Engineer: The surface this nanobody covers is a patch of loops, strands and helices on a 2'-5' RNA ligase superfamily-domain-containing protein from leotiomyceta.

Target: MTTSNSHQSSSAPYTADKYARRADHHTPNTAQEEEDSYILALHTDPEHHKRVTALRTQYFPPKLNKLSAHIALFRALPGSHLATIEADISAAAEKQQSFPIATGKAYLLGHGVAIDANIPPARGIYNGLKEKWEDFLSKQDKSFKAHYTIQNKVEDGVPQRTLEELQKNFEGSQGQVDGLSLYRYDRGHWRHMRDFMFPR

Starting nanobody: ELQLVESGGGLVQAGGSLTVSCAASGRKFSKYEMGWSRQAPGKERELVAVIFDGGDIYYADTVKGRFTISRDNAKNTLYLQMNSLKPEDTAMYYCAAWYPLIPGKEYWGQGTQVTVSG

Backbone model:
Amino acid sequence: MTTSNSHQSSSAPYTADKYARRADHHTPNTAQEEEDSYILALHTDPEHHKRVTALRTQYFPPKLNKLSAHIALFRALPGSHLATIEADISAAAEKQQSFPIATGKAYLLGHGVAIDANIPPARGIYNGLKEKWEDFLSKQDKSFKAHYTIQNKVEDGVPQRTLEELQKNFEGSQGQVDGLSLYRYDRGHWRHMRDFMFPR
Amino acid sequence: ELQLVESGGGLVQAGGSLTVSCAASGRKFSKYEMGWSRQAPGKERELVAVIFDGGDIYYADTVKGRFTISRDNAKNTLYLQMNSLKPEDTAMYYCAAWYPLIPGKEYWGQGTQVTVSG
């Protein structure tokens, strides 16, 4: 008897893994050992995006900085479910109106600094998609805290100085979340796949 | 959980060479950004080198041209080849890992001491 779940192109290890203790919190819960990884992020108006990206350009070490500012809803979505994922994102976006975003408090995060984002409707979008995707999400993608990372991988002491400078000098940024953007993660680069814009 | 154990530190004369290694345990080693930091007595920990999951490499200016970072994904091992060592390179060297897109999530080893005399 060798054909239960093991005959699927990729399901046998997954069936065995359902009852195993997983040490890796970052890998989607699928049968695929290797697969393309996708990111779902918020799309914001260009002026707000430019302002928060300018902070990242100022404070993120230039040689390590590969991205503009972003708020990720899901960071490691599995390519093996891409068609379902795109359909679900499209459905979620079609029923959502644009909503305001404002930067909140800056805080220390690892060897860097992040800034909170005040966007209660994004929690609703996240929760709705998480409910549909729960069975294949990575453990890390089962939690969400809206934030911008503006600095990482700096020396000890630098984050505290950055935090103090932001508290004195950064007046905040306000704008609109007007859609969702899907990217494929490709070895440090985000390759844009598709925008899912909210109706007006 | 990723676990990191450094080895290969020791005493070396100025101008000499030394390779330190970091053995990693856990799944998906090849997906991590990996790197080395160091902390000299009385100083803040500083980032020395990073190798990204796509192969791009960063070096701190203080070590560029003298140090080489590399990884062997088949052996789950990270290396730092240190040439033309100076007394200023004396420090505890720490292996670090970051998972892309999860800022603030860092894994660190316990360190291996490198002492450069002369």
């Amino acid at each position: 008897m060798t054909t239960s779940n093991s005959h699927q192109s990729s399901s046998a290890p997954y069936t065995a893994d359902k009852y195993a203790r997983r040490a890796d919190h970052h890998t989607p819960n699928t049968a695929q050992e290797e697969e393309d990884s996708y990111i779902l992020a918020l799309h914001t108006d260009p002026e707000h995006h430019k302002r928060v990206t300018a902070l990242r350009t100022q404070y993120f070490p230039p040689k390590l900085n590969k991205l503009s500012a972003h708020i990720a809803l899901f960071r490691a979505l599995p390519g093996s479910h891409l068609a379902t994922i795109e359909a679900d994102i499209s459905a979620a976006a079609e029923k959502q109106q644009s909503f305001p975003i404002a930067t909140g408090k800056a805080y220390l995060l690892g060897h860097g600094v992040a800034i909170d984002a005040n966007i209660p409707p994004a929690r609703g979008i996240y929760n709705g998609l998480k409910e549909k995707w729960e069975d294949f999400l990575s453990k890390q993608d089962k939690s969400f805290k809206a934030h911008y990372t503006i600095q990482n991988k700096v020396e000890d002491g630098v984050p505290q100085r950055t935090l103090e400078e932001l508290q004195k000098n950064f007046e905040g940024s306000q704008g609109q979340v007007d859609g969702l953007s899907l990217y494929r993660y490709d070895r440090g680069h985000w390759r844009h796949m598709r925008d899912f814009m909210f109706p007006r | 959980e990723l676990q990191l154990v450094e080895s290969g530190g020791g005493l070396v004369q100025a101008g000499g060479s030394l390779t330190v290694s970091c053995a990693a345990s856990g799944r998906k080693f090849s997906k991590y950004e990996m790197g080395w930091s160091r902390q000299a007595p009385g100083k803040e920990r500083e980032l020395v080198a990073v190798i990204f999951d796509g192969g791009d490499i960063y070096y701190a200016d203080t070590v560029k041209g003298r140090f080489t970072i590399s990884r062997d994904n088949a052996k789950n091992t990270l290396y730092l080849q240190m040439n033309s060592l100076k007394p200023e390179d004396t420090a505890m060297y720490y292996c670090a890992a970051w998972y892309p897109l999860i800022p603030g999530k860092e894994y660190w080893g316990q360190g291996t001491q490198v002492t450069v005399s002369g």

Analyst: That patch mixes charged side chains with histidines and hydrophobic residues. Every structure and outcome here is computed, and none is measured.

Engineer: Each step alters the parent sequence, meaning the best design so far. In CDR3, P103 rests against target T149. Would the P103R variant be expected to bind less well?

Analyst: Yes, far weaker binding is predicted, so proline stays. The variant has no reliable modelled placement. A long, positive side chain may fit poorly near target R75 and K145.

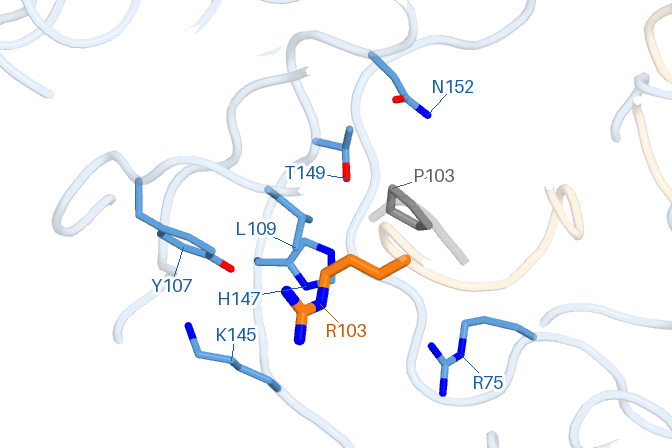
P103R laid onto the parent's pose near target R75, K145 and T149, with the old side chain gray, the new one orange and target residues blue. Here and below, any dashes link polar atoms that lie close in one sampled model; some don't hold up in repeat predictions, and the text doesn't count them.

Engineer: In CDR3, L101 contacts target I39, R75, Y185 and W190, while E106 hydrogen-bonds to target H111. Would a variant with L101Y and E106M be preferred?

Analyst: No, the parent sequence is predicted to bind far better and is kept. No dependable complex emerges. Tyrosine may crowd the leucine's site, and methionine cannot reproduce glutamate's hydrogen bonds, but this step cannot separate the two effects.

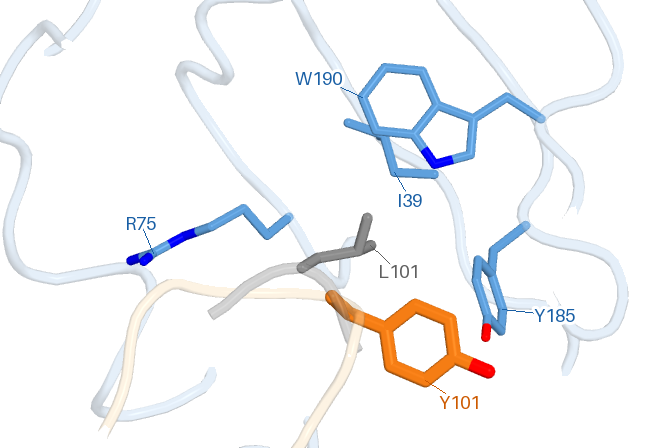
L101Y laid onto the parent's pose among target I39, R75, Y185 and W190.

Engineer: Take that leucine together with CDR3's K105, which grazes target H26. Are L101A and K105Q tolerated without loss of predicted affinity?

Analyst: No, predicted affinity is lost, and neither is retained. Q105 lies against target H26, but of the leucine's partners A101 reaches only W190. Alanine probably leaves the site underfilled, though either replacement could contribute.

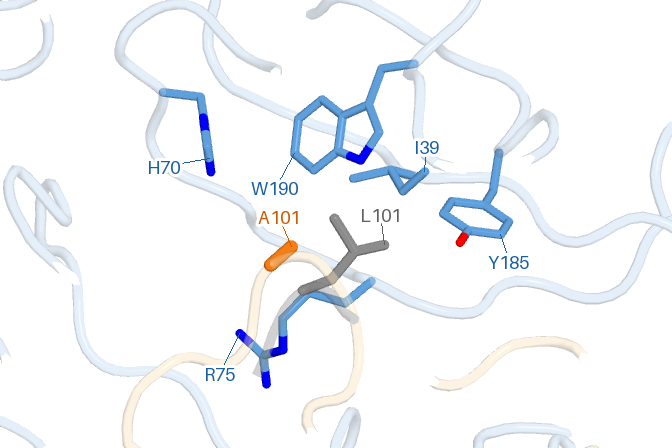
L101A with target I39, R75, Y185 and W190.

Engineer: Back to the proline beside target T149. What happens to binding when the binder carries P103E?

Analyst: Predicted binding improves, and P103E enters the parent sequence. Glutamate keeps the T149 contact, while binder K28 loses touch with target T27. Those contacts do not explain the gain, but the contrast with arginine suggests that this region favors negative charge.

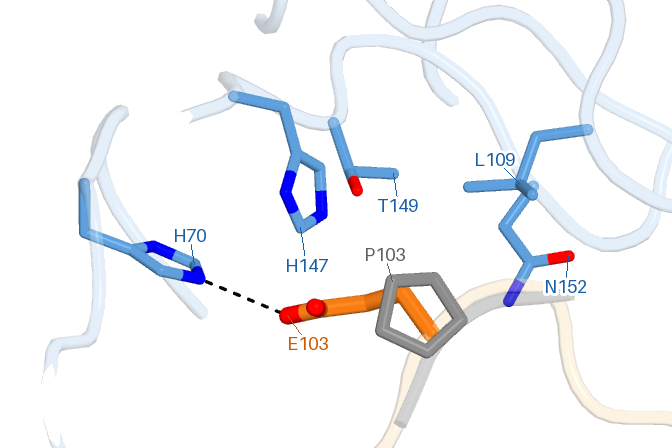
P103E with target H70, H147, T149 and N152.

Engineer: Y32 in CDR1 only brushes target H26. Were the binder to carry Y32R, how would it fare?

Analyst: It is predicted to be on par with the parent sequence, which keeps tyrosine. R32 forms a salt bridge with target D24. The cost of drawing both charges away from water may cancel their attraction.

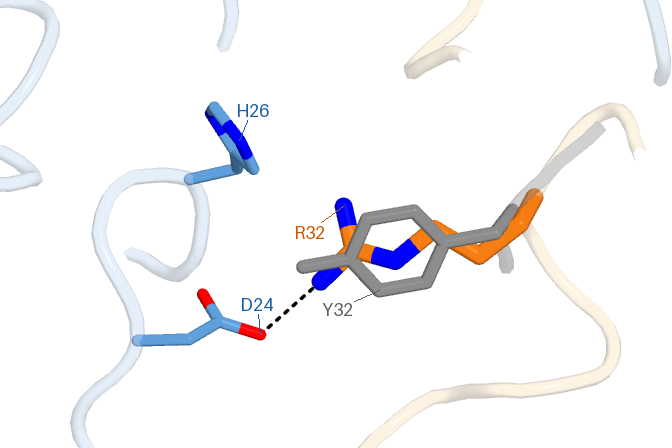
Y32R with target D24 and H26.

Engineer: Y99 in CDR3 leans on target H26. Y99F: good idea or bad idea for binding?

Analyst: Neither, really. Modelled binding holds steady, so Y99 remains. F99 still meets H26, and binder L101 picks up contact with target W190. The tyrosine's hydroxyl appears to contribute little.

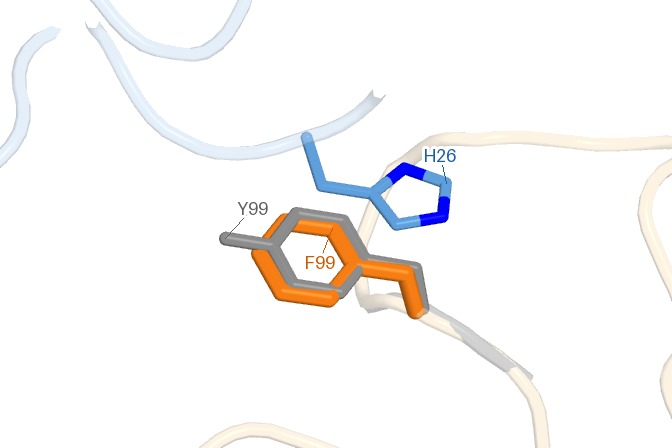
Y99F beside target H26.

Engineer: K28 in CDR1 hydrogen-bonds to the backbone of target E33. Would the K28T variant be expected to bind less well?

Analyst: No, better binding is predicted, and K28T is carried forward. T28 sits against target D24 and hydrogen-bonds to it. A short polar side chain may make its bond with less loss of freedom than a flexible lysine.

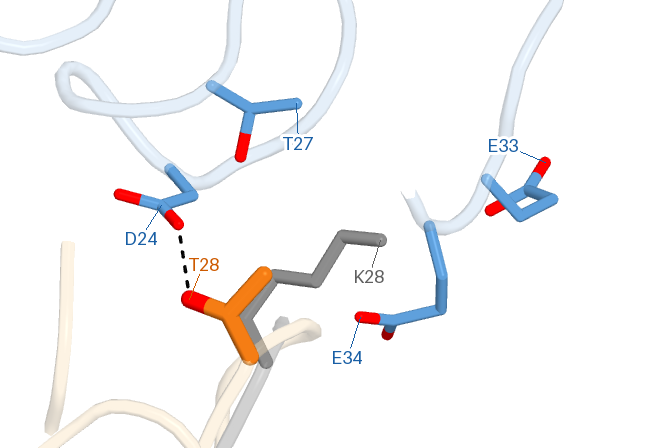
K28T with target D24, T27, E33 and E34.

Engineer: Binder E103 now forms a salt bridge with target R56 as well as touching T149. Would the E103D variant be preferred?

Analyst: No, the parent sequence is expected to bind better, so glutamate stays. D103 touches and hydrogen-bonds to target T149 but lacks the salt bridge. Aspartate has the same charge on a chain one carbon shorter, which suggests that reach matters too.

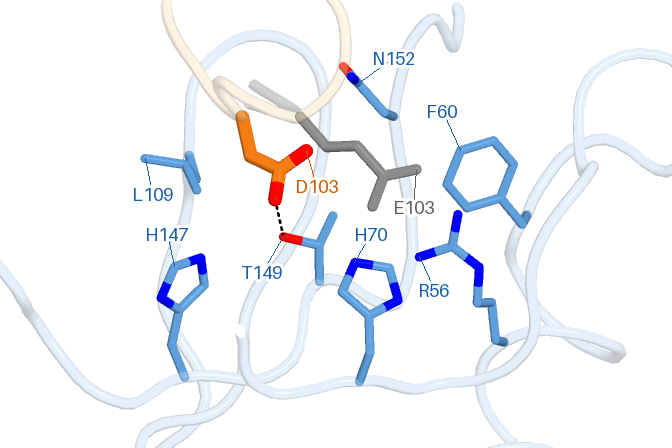
E103D with target R56, F60 and T149.

Engineer: R27 in CDR1 has a salt bridge to target E33, and W98 in CDR3 lies against target K153. Are R27A and W98D tolerated without loss of modelled affinity?

Analyst: No, predicted affinity falls sharply, and both are dropped. A27 just skims target A23, while D98 forms a salt bridge with K153. Binder R45 gains a hydrogen bond to target H111, but binder E106 loses its contact with target G110 and its bond to the H111 backbone. The new bonds apparently cannot offset the losses, though neither replacement can be blamed alone.

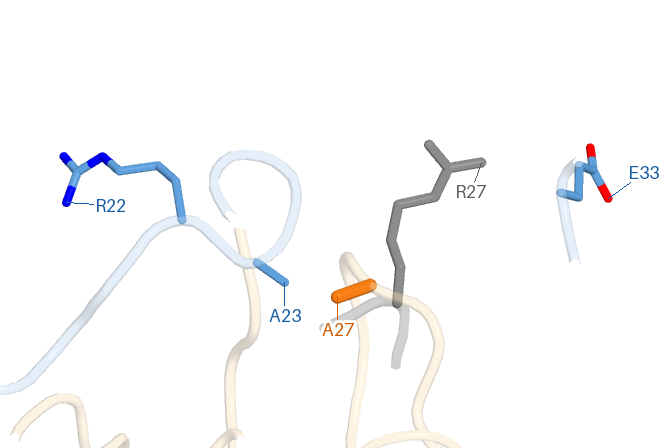
R27A with target R22, A23 and E33.

Engineer: Y58 in CDR2 contacts target K63 and L64. Binder E106 contacts target G110 and H111, hydrogen-bonding to the histidine's backbone and side chain. What happens with Y58A and E106Y together?

Analyst: Predicted binding deteriorates greatly, so the parent sequence stands. The variant's placement is too uncertain to read contacts from. Removing an aromatic surface and a hydrogen-bonding carboxylate may weaken separate parts of the interface at once.

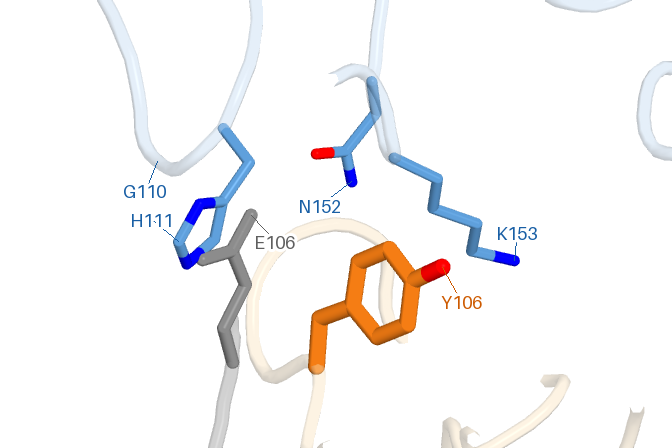
E106Y with target G110, H111, N152 and K153.

Engineer: D53 in CDR2 touches and hydrogen-bonds to target Y185, while binder K105 has no consistent partner. Were the binder to carry D53V and K105L, how would it fare?

Analyst: Better, by prediction, and both join the parent sequence. V53 rests against target R187, and L105 lightly touches target H26. Nonpolar side chains may be easier to hold near the interface than the two charges, but the credit belongs to the pair.

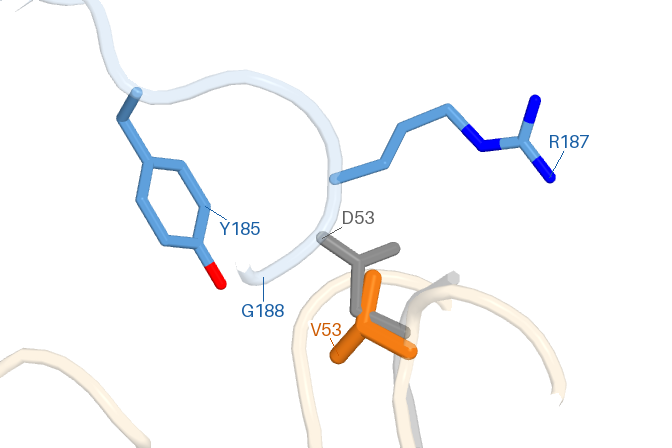
D53V with target Y185, R187 and G188.

Engineer: G104 in CDR3 makes glancing contact with target L109, G110 and N152. G104Y: good idea or bad idea?

Analyst: Bad idea, as computed binding drops steeply, and glycine stays. Y104 meets target L109, binder E103 gains a backbone hydrogen bond to target N152, and binder L105 settles against target H26. However, binder E106 loses target G110. Despite the added contacts, the loop may need glycine's small size or backbone flexibility.

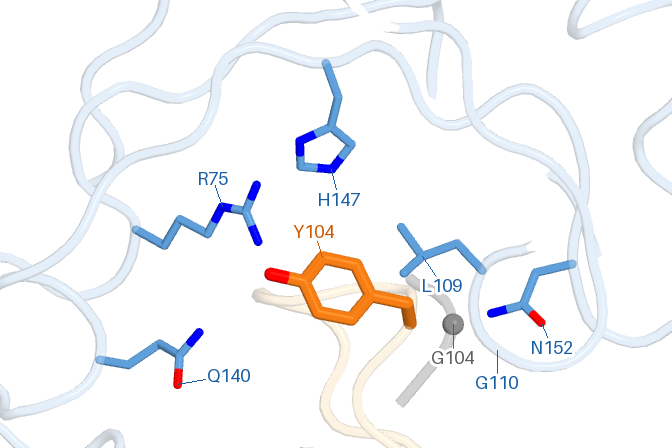
G104Y with target L109, G110 and N152.

Engineer: Binder E106 still touches target G110 and hydrogen-bonds to H111. Would a variant with E106L alone be expected to bind less well?

Analyst: Yes, much weaker binding is predicted, and E106 is kept. No trustworthy bound arrangement emerges. Leucine's side chain cannot accept hydrogen bonds, so the carboxylate's hold on H111 is probably important. That also fits the paired replacements containing E106M and E106Y.

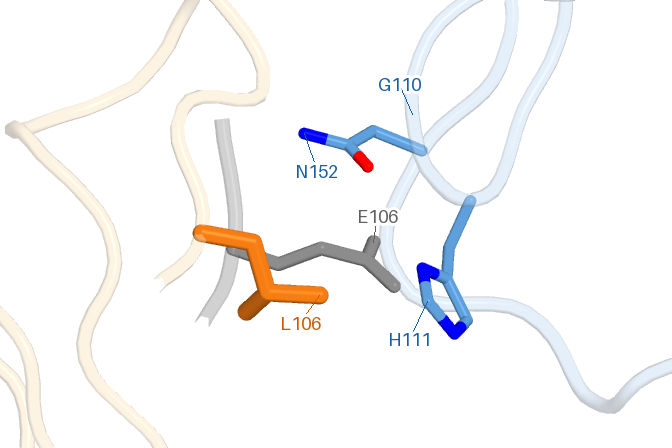
E106L with target G110, H111 and N152.

Engineer: The ring of binder Y99 lies against target H26. Would the Y99D variant be preferred?

Analyst: No, neither is predicted to bind better, so the parent sequence is unchanged. D99 keeps that contact and hydrogen-bonds to target H25 and H26. Binder L101 and I102 also reach H26, but binder Y32 loses its contact and hydrogen bond there. The gains and losses may balance.

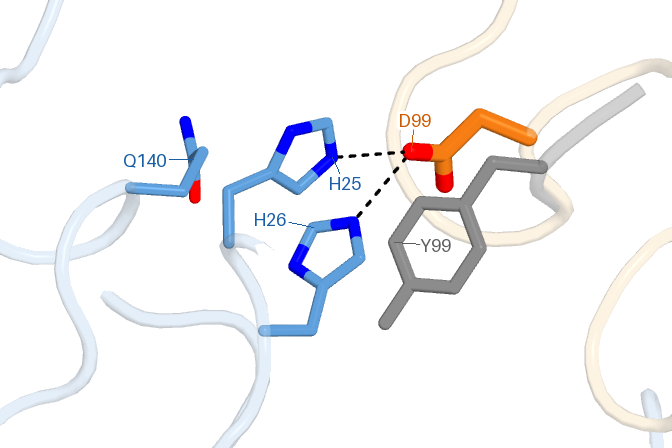
Y99D with target H25, H26 and Q140.

Engineer: Binder L101 sits among target I39, R75, Y185 and W190, with its backbone hydrogen-bonded to R75. Is L101W tolerated without loss of computed affinity?

Analyst: No, a large loss is predicted, so leucine remains. W101 keeps target I39, R75 and Y185 and adds S37 and A76, but loses W190 and the backbone bond. Binder V53 gains target Y185, and at target H26, binder I102 gains contact while Y32 loses its hydrogen bond. Tryptophan is probably too bulky to sit as leucine does.

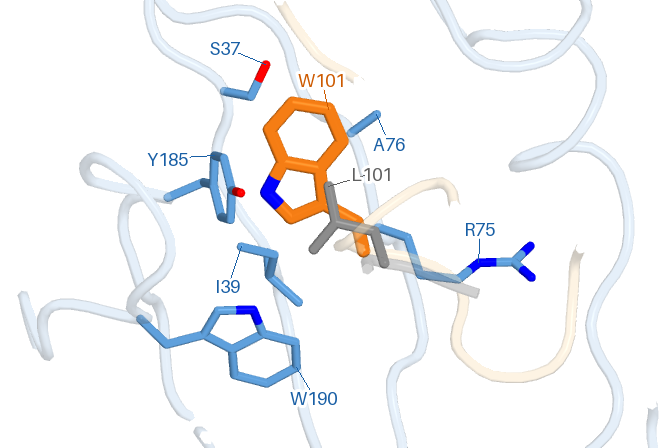
L101W with target S37, I39, R75, A76, Y185 and W190.

Engineer: Binder R27 now lies near another positive charge, target R21. What happens to binding with R27K?

Analyst: Predicted binding stays level, and arginine is retained. K27 has no persistent target contact. The like-charge approach disappears, but it probably costs little to begin with.

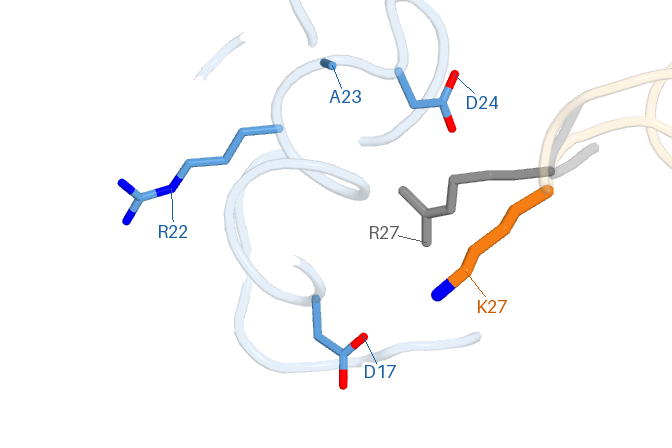
R27K with target D17, R22, A23 and D24.

Engineer: Binder W98 rests on target K153, and binder L105 grazes target H26. Were the binder to carry W98Y and L105I, how would it fare?

Analyst: It is expected to fare worse than the parent sequence, so neither is adopted. Y98 still contacts K153, and I105 brushes target H26 and Q140. Binder V50 and E103 gain target L64 and F60 respectively, while binder Y32 no longer lies against H26. A smaller ring may cover the lysine less well, or isoleucine's branching may shift the loop.

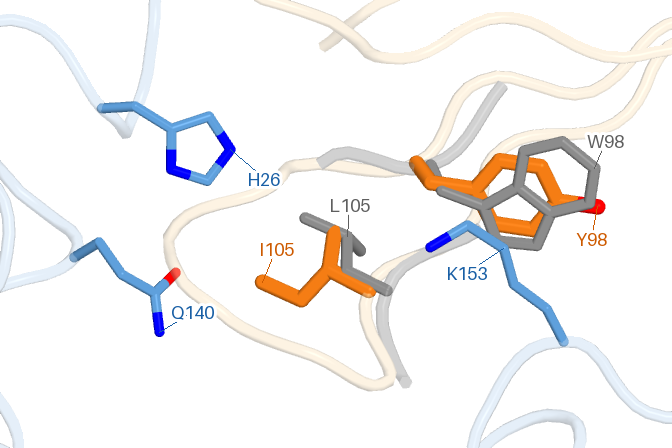
W98Y and L105I with target H26, Q140 and K153.

Engineer: Which design ranks highest overall?

Analyst: The one carrying K28T, D53V, P103E and K105L. Its interface is confidently modelled, and it is predicted to bind far better than the start.

Its sequence: ELQLVESGGGLVQAGGSLTVSCAASGRTFSKYEMGWSRQAPGKERELVAVIFVGGDIYYADTVKGRFTISRDNAKNTLYLQMNSLKPEDTAMYYCAAWYPLIEGLEYWGQGTQVTVSG

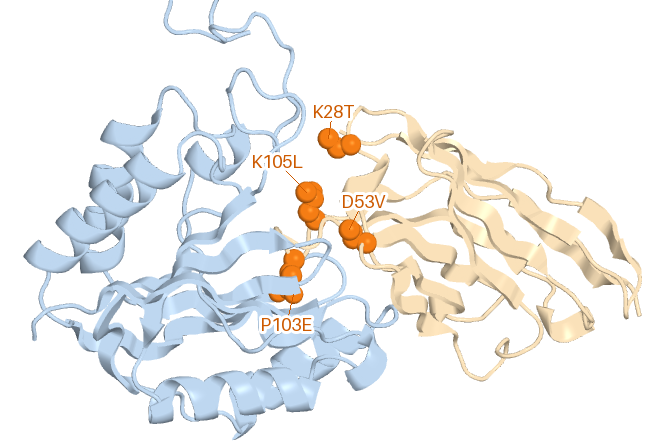
The whole final complex, with the target pale blue, the binder pale orange and side chains that differ from the start as orange spheres.

Engineer: What does this target want from a binder?

Analyst: The predictions favor a closely fitted CDR3. That means a medium-sized hydrophobic leucine at 101 among target I39, R75, Y185 and W190, a glutamate at 103 long enough to reach target R56, glycine at 104, and glutamate at 106 to hydrogen-bond with target H111. In CDR1, they favor a short, polar threonine at 28 facing target D24.

Support is less direct for binder W98 against target K153, binder Y58 against target K63 and L64, and the nonpolar V53 and L105, because it comes from paired replacements. Binder positions 27, 32 and 99 accept the single replacements tried, with no predicted gain.

The predictions argue against arginine or the shorter aspartate at 103, large aromatic rings at 101 or 104, and removing the carboxylate at 106. An added contact is not expected to help much if it disturbs those that already hold CDR3 in place.